Interviewer: How does a binder grip a site that mixes exposed backbone, nonpolar rings and a charged arginine? That is the problem posed by our target, a proteinase inhibitor I42 chagasin domain-containing protein.

The target sequence is: MNRPQRLLLPAALILLAACAQQQPSSVSLEEKQLGKCPMQLHNGQTLTIRLPSNPTTGFRWVVADAAPGVLRSLGPEVYTTPEDAGLVGSAGQSTWRYLAQQNGSGRLLMHYQRPWEAGVAPAKTLDCRIEVR

The starting minibinder, of 80 residues, is: GIVRVTIDIDEEIVKLSDEELAEKFREKAREKGRELTDRQIREALREAREYLEYPEYRDRRFVMFVSDDGAQVFPQERPQ

Structure prediction before any mutation:
Amino acid sequence: MNRPQRLLLPAALILLAACAQQQPSSVSLEEKQLGKCPMQLHNGQTLTIRLPSNPTTGFRWVVADAAPGVLRSLGPEVYTTPEDAGLVGSAGQSTWRYLAQQNGSGRLLMHYQRPWEAGVAPAKTLDCRIEVR
Amino acid sequence: GIVRVTIDIDEEIVKLSDEELAEKFREKAREKGRELTDRQIREALREAREYLEYPEYRDRRFVMFVSDDGAQVFPQERPQ
Repeated sequence: MNRPQRLLLPAALILLAACAQQQPSSVSLEEKQLGKCPMQLHNGQTLTIRLPSNPTTGFRWVVADAAPGVLRSLGPEVYTTPEDAGLVGSAGQSTWRYLAQQNGSGRLLMHYQRPWEAGVAPAKTLDCRIEVR
Repeated sequence: GIVRVTIDIDEEIVKLSDEELAEKFREKAREKGRELTDRQIREALREAREYLEYPEYRDRRFVMFVSDDGAQVFPQERPQ
């Protein structure tokens, strides 16, 4: 039975919806996964960064560079206590979310330090080249 | 050492001026024996206002970790 063509969405709209469903995906990066760097992302992907964090020591991950030419922040750092993250011990977890929204490359650079100790080398560094295509 | 301070976020907090919110941070820190510097207050306000720009954080608690030289503020997941 033939369907009336006036009741169907244009094929271009259907294809755009299908492409949108295939584009959004999440890629994660954790401290022990720096072997993933340089990271290749596609435009429209979400990058989630999860790092061990213990603010009870005064330390915080300071974002020195978040590849602003290719990434956009999707919100603030969120801290999860060790108990709520299901972790045993003293460190919790900090999470950042970014959208890859521009083709190109940039640098993701984060330092684990006490922010008030100017001139002191950071205790840890995350340094990862981000390539968006 | 470092003192953990929790501040509930509710509709009252969202409506406070920066000066009123700063006083709330000072009061909570004083309950834990800490007097915040102007720098610590400015940083706490900046972080809190950034979180309050996102509607999903306007019903969360702030947790603040205070040391002699610094203060750090985060939204905290609510326990269930």

Designer: Burying polar groups costs them their water, so a binder generally must supply new partners while also fitting the surface. All structures and binding changes here are computed predictions, not measurements. Each candidate is built on, and compared with, the best design so far, the incumbent.

Interviewer: How does Asp69Ala compare with the starting design in affinity?

Designer: It is predicted to match it closely. In a binder loop, Asp69 rests against target Trp116, while the alanine cannot be placed reliably. The aspartate seems dispensable, but the start remains the incumbent.

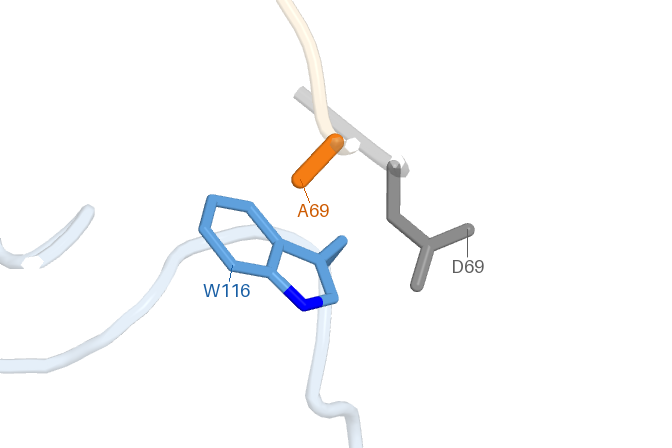
Asp69Ala beside target Trp116, with the old side chain gray, the new one orange and the target blue. Dashes in these pictures mark polar contacts in a single prediction; the text goes by what most predictions agree on, which may be fewer bonds.

Interviewer: Say we put in Phe74Tyr. Gain, loss, or no real change?

Designer: No real change in predicted binding, so Phe74 stays. From the binder's third strand, either ring lies against target Pro55, Arg60, Glu77 and Tyr79. The hydroxyl apparently adds little.

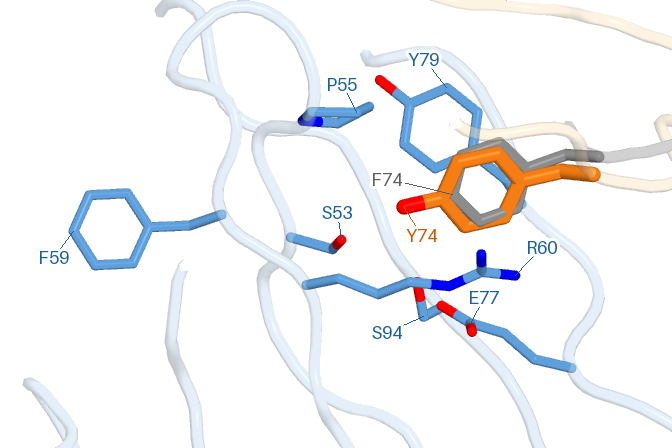
Phe74Tyr among target residues including Pro55, Arg60, Glu77 and Tyr79.

Interviewer: What does Tyr54Asn do to the strength of the complex?

Designer: Nothing notable, as modelled. The binder's loop tyrosine covers target Gly75 and Pro76, whereas asparagine finds no lasting contact. That packing looks optional, though the incumbent stands.

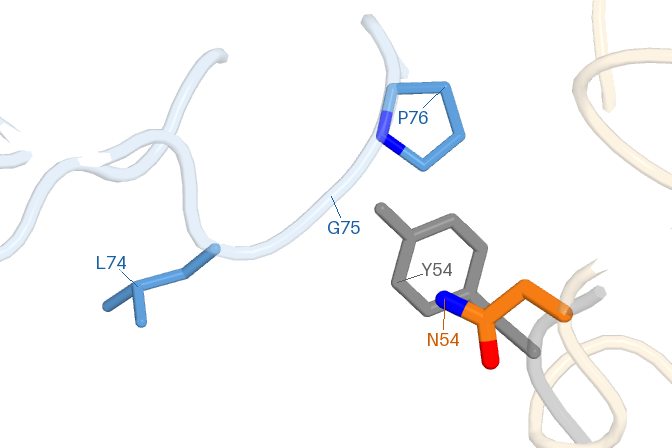
Tyr54Asn near target Leu74, Gly75 and Pro76.

Interviewer: Does Asp69Glu+Gly70Tyr damage binding?

Designer: It doesn't; predicted binding improves, and this candidate becomes the incumbent. Binder residue 69 touches target Trp116 either way. On the third strand, Gly70 only grazes that tryptophan, but tyrosine packs against it and target Gly58, and hydrogen-bonds to the target backbone at Pro55, Thr56 and Gly58. Satisfying exposed backbone plausibly helps, although the swaps arrive together and neither earns sole credit.

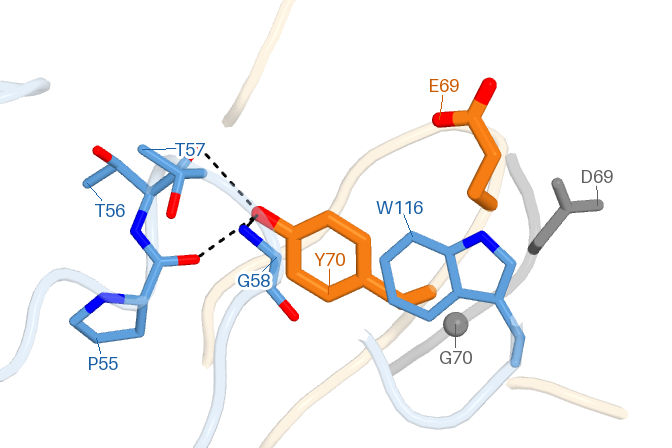
Asp69Glu+Gly70Tyr with target Pro55, Thr56, Thr57, Gly58 and Trp116.

Interviewer: Is Glu47Leu+Arg60Val enhancing, neutral, or detrimental for affinity?

Designer: Detrimental in the prediction, so both are dropped. Glu47, on the binder's third helix, forms a salt bridge with target Arg60, which leucine hardly reaches. The binder's own Arg60, in a loop, brushes target Val78, and valine there holds no steady contact. Binder Tyr70 also loses its hydrogen bonds to the target backbone. The lost polar pairings may explain the decline, but neither swap is isolated.

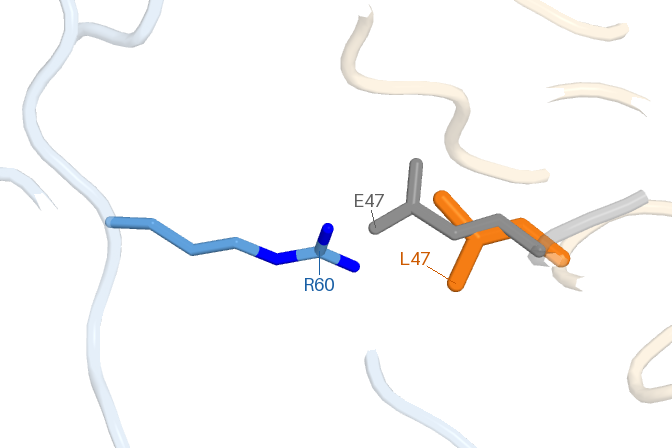
Glu47Leu beside target Arg60.

Interviewer: How does Glu69Trp compare with the incumbent?

Designer: Its computed affinity falls short, so Glu69 stays. Either side chain leans on target Trp116. Elsewhere, binder Glu50 gains contact with target Pro76, while the backbone of binder Val73 loses its hydrogen bond to target Arg60. Perhaps the bulky ring shifts the adjoining strand.

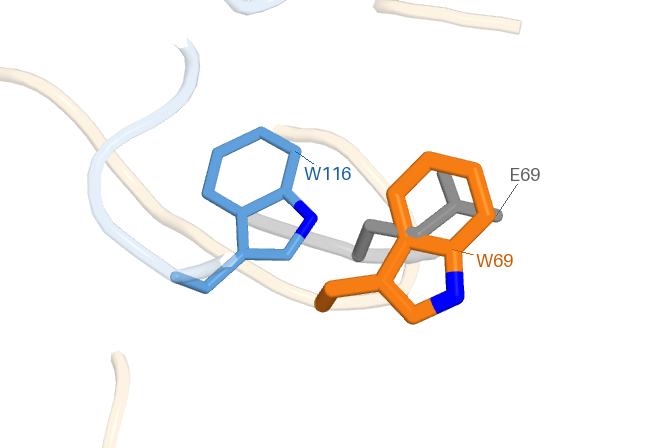
Glu69Trp next to target Trp116.

Interviewer: Suppose we make Glu47Ser. Gain, loss, or little change?

Designer: A large predicted loss, and the swap is discarded. The salt bridge to target Arg60 goes, and the serine's placement is uncertain. It is probably too short to engage the arginine.

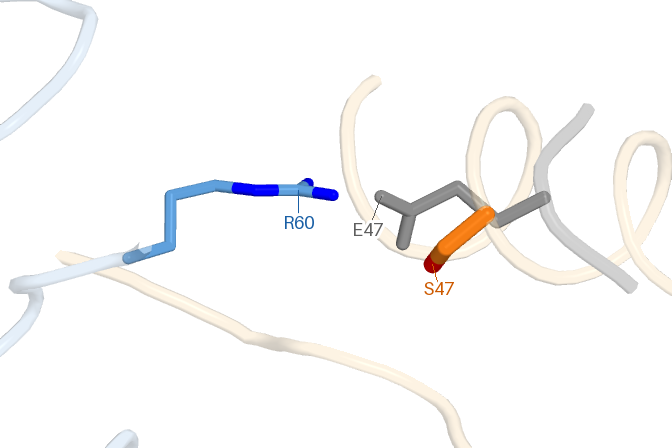
Glu47Ser with target Arg60.

Interviewer: What does Ile2Lys+Tyr70Ile do to the complex?

Designer: Weakens it, by prediction, so neither is kept. Near the binder's N-terminus, Ile2 sits against target Thr56, while lysine only skims Thr56 and Thr57. Binder Ile70 still meets target Trp116, but has no hydroxyl for tyrosine's backbone bonds. Binder Gln72 also lets go of target Gly58 and Arg60, and binder Val73 loses its bond to that arginine. This suggests a loosened polar network, with the blame undivided between the swaps.

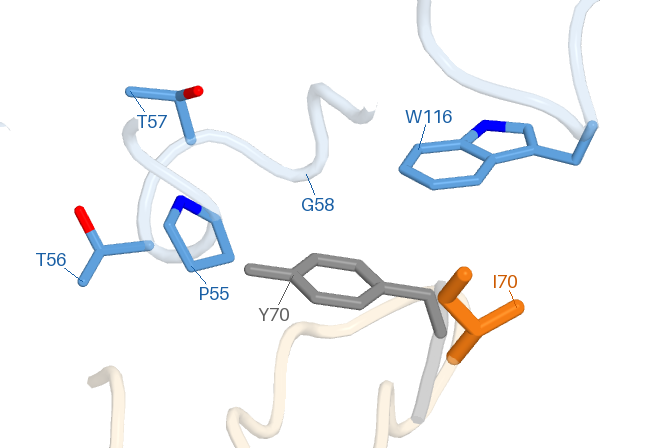
Tyr70Ile with target Pro55, Thr56, Thr57, Gly58 and Trp116.

Interviewer: Does Glu47Tyr harm binding?

Designer: It doesn't; modelled binding is stable, and the incumbent stays. Tyrosine trades the salt bridge for packing against target Arg60, although binder Glu69 leaves target Trp116 and binder Tyr70 loses its bond to target Pro55. Aromatic rings often pair well with arginine, so I infer that engaging it matters more than carrying a negative charge.

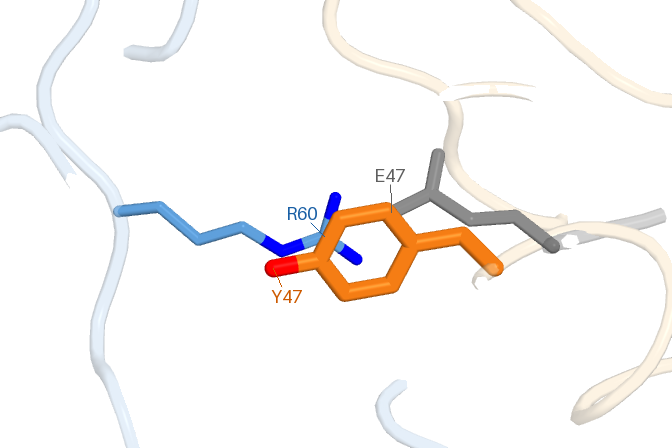
Glu47Tyr alongside target Arg60.

Interviewer: Classify Phe65Met: enhancing, neutral, or detrimental?

Designer: Strongly detrimental to predicted affinity, so Phe65 remains. From the binder's second strand, its ring contacts target Pro55, Thr56 and Tyr79. Methionine has no dependable position there; a flexible chain may be a poor substitute for a broad, rigid face.

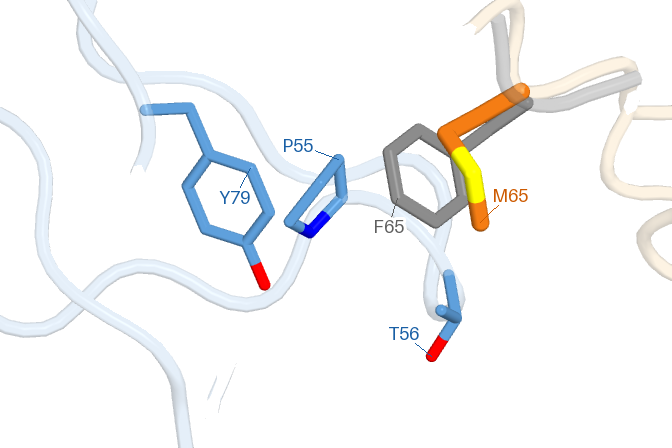
Phe65Met with target Pro55, Thr56 and Tyr79.

Interviewer: How does the binder swap Arg60Phe compare with the incumbent?

Designer: It is predicted to outperform it by a wide margin, and takes its place. Where the loop arginine scarcely reaches target Val78, phenylalanine settles against it. Valine offers a charged group no partner, so covering it with a nonpolar ring is the likely benefit.

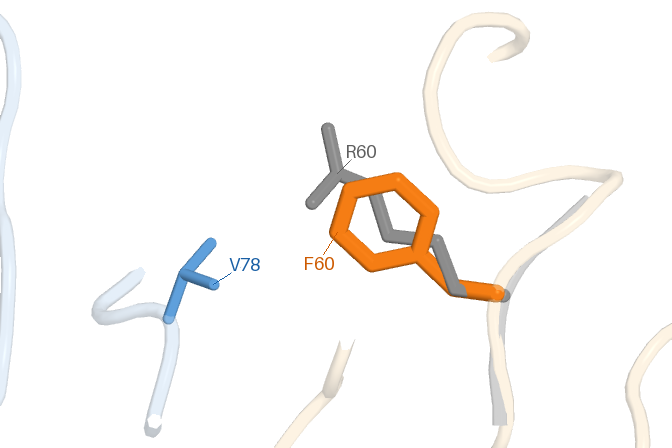
Binder Arg60Phe beside target Val78.

Interviewer: Say we introduce Pro75Tyr+Gln76Tyr. Gain, loss, or no real change?

Designer: A computed loss, and both are set aside. On the binder's third strand, residue 75 keeps its backbone bond to target Tyr79, while its packing shifts from target Glu77 and Val78 to Pro76 and Val78. Binder Gln76 hydrogen-bonds to target Thr81 and the Tyr79 backbone; tyrosine instead touches target Thr81 and Asp84, bonding to the latter. Binder Pro79 also reaches Asp84. Despite those new contacts, two large rings may fit this strand pairing less well.

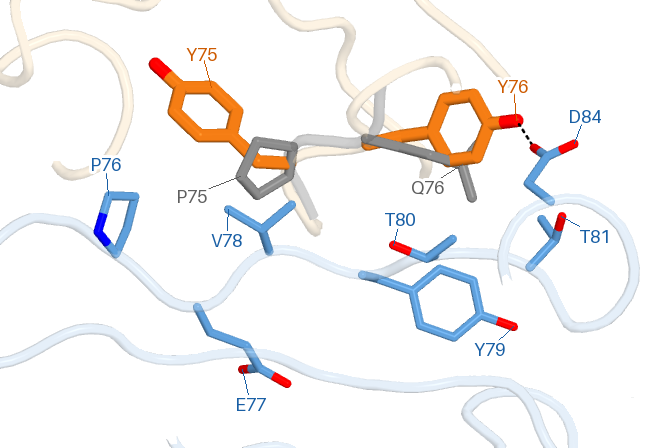
Pro75Tyr+Gln76Tyr along target Pro76 through Thr81, with Asp84.

Interviewer: What does Tyr51Gln do to the strength of the complex?

Designer: Weakens it in the model, so Tyr51 stays. On the binder's third helix, both residues touch target Pro76, but only tyrosine hydrogen-bonds to target Arg60. Binder Tyr54 and Pro75 gain packing, yet binder Phe60 loses target Val78 and binder Gln76 its bond to target Thr81. The ring may help seat its neighbors.

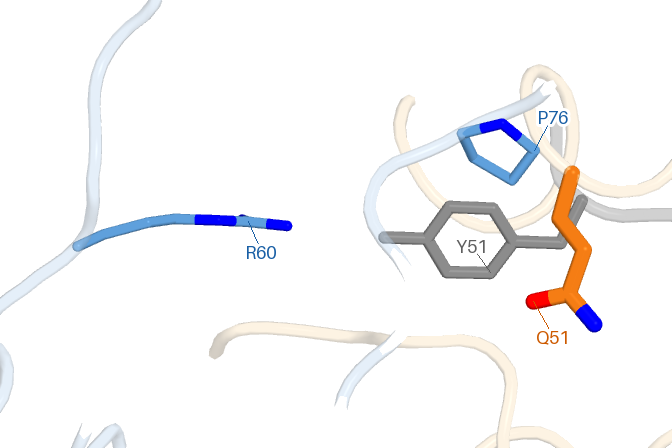
Tyr51Gln near target Arg60 and Pro76.

Interviewer: Does Ile2Leu damage binding?

Designer: It doesn't; binding is expected to hold steady, and Ile2 is retained. Both isomers rest on target Thr56 and seem interchangeable. A new hydrogen bond from binder Tyr57 to the backbone of target Pro76 brings no clear advantage.

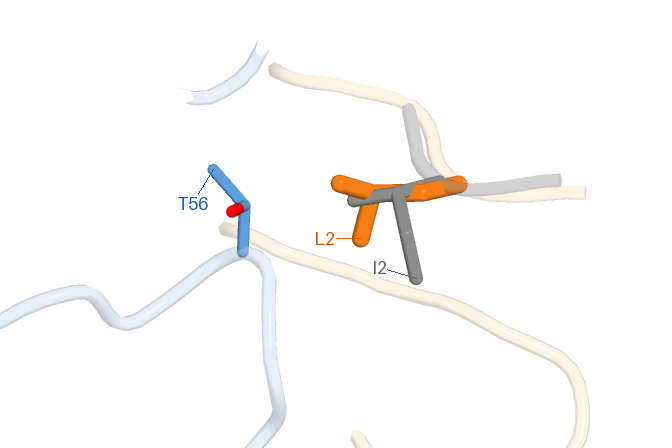
Ile2Leu beside target Thr56.

Interviewer: Is Pro75Ala enhancing, neutral, or detrimental?

Designer: Enhancing for predicted affinity, making this the incumbent. Alanine gives up proline's packing against target Glu77 and Val78 but keeps the backbone bond with target Tyr79. Binder Tyr51 exchanges its bond to target Arg60 for packing and a backbone bond at target Glu77. Binder Glu50 meets target Pro76, and binder Gln76 loses its bond to target Thr81. Proline often strains a strand, so a small, less constrained residue may let the interface settle.

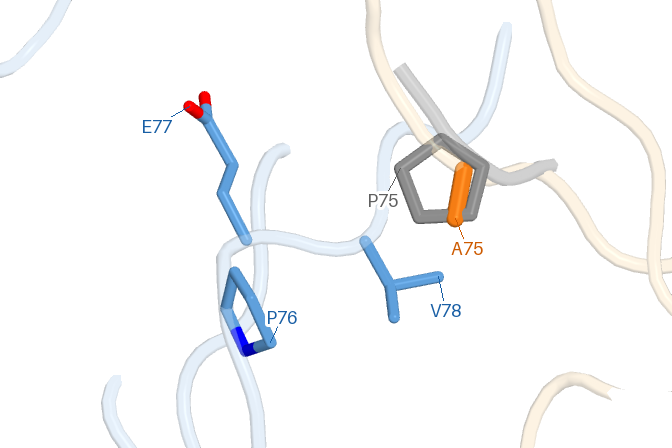
Pro75Ala with target Pro76, Glu77 and Val78.

Interviewer: How does Phe60Trp measure up to the incumbent?

Designer: It falls short in predicted affinity, so Phe60 stays. Both rings cover target Val78, but with tryptophan, binder Tyr57 loses its contact with target Gly75 and its bond to the Pro76 backbone. The larger ring may crowd the binder's loop.

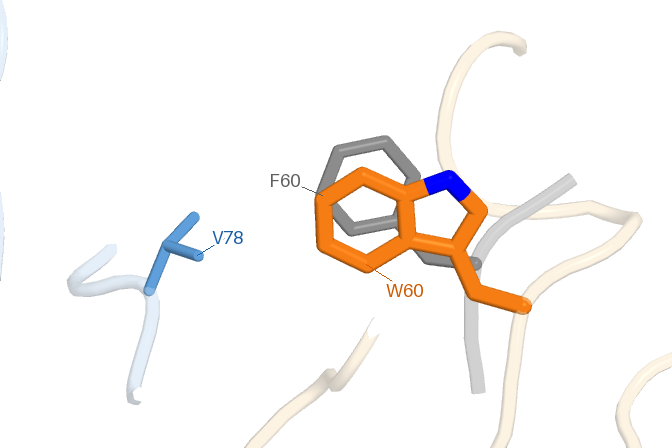
Phe60Trp next to target Val78.

Interviewer: And with Phe65Ser, is there a gain, a loss, or no real change?

Designer: A large modelled loss, so the incumbent holds. Serine only grazes target Pro55 and abandons target Thr56 and Tyr79. Binder Tyr57 also leaves target Gly75, and binder Tyr70 loses its bond to target Thr56. A small polar group presumably cannot fill the ring's place.

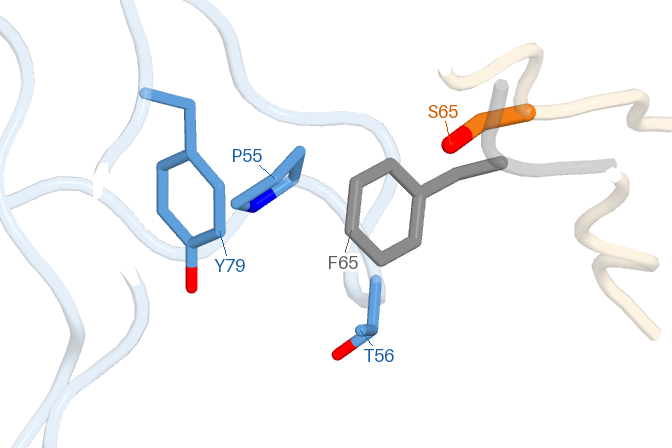
Phe65Ser with target Pro55, Thr56 and Tyr79.

Interviewer: Which candidate ranks highest overall?

Designer: The one carrying Arg60Phe+Asp69Glu+Gly70Tyr+Pro75Ala. It is predicted to bind far better than the start, with a confidently modelled interface.

Its sequence is: GIVRVTIDIDEEIVKLSDEELAEKFREKAREKGRELTDRQIREALREAREYLEYPEYRDFRFVMFVSDEYAQVFAQERPQ

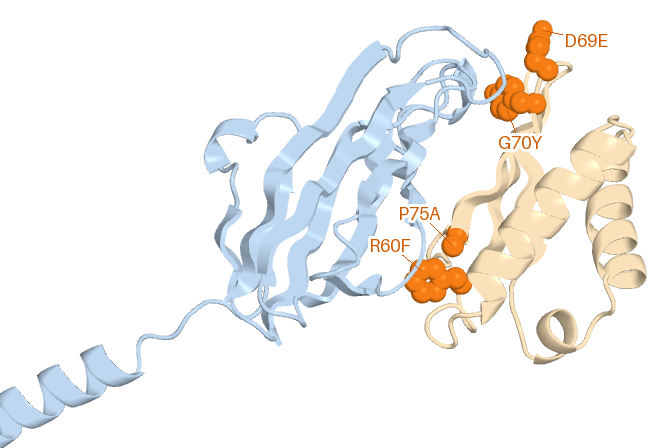
The whole final complex, with the target pale blue, the binder pale orange and side chains that differ from the start as orange spheres.

Interviewer: What does this target want from a binder?

Designer: The predictions favor well-sized aromatic rings around a strand that bonds to the target's backbone. They favor phenylalanine at binder position 65, against target Pro55, Thr56 and Tyr79, and at binder position 60, over target Val78. Tyrosine suits binder position 51, by target Pro76. It also appears to suit position 70, reaching backbone from target Pro55 to Gly58, though that evidence comes from paired swaps.

Binder position 47 does best engaging target Arg60, through glutamate or tyrosine, and alanine is preferred at 75, where the backbone pairs with target Tyr79. Binder positions 2 and 74 tolerate close relatives, and 54 can spare its ring.

The predictions disfavor serine at binder position 47, glutamine at 51, methionine or serine at 65, tryptophan at 60 or 69, and paired tyrosines at 75 and 76. They favor a side chain that covers its own patch while leaving the surrounding interface well seated.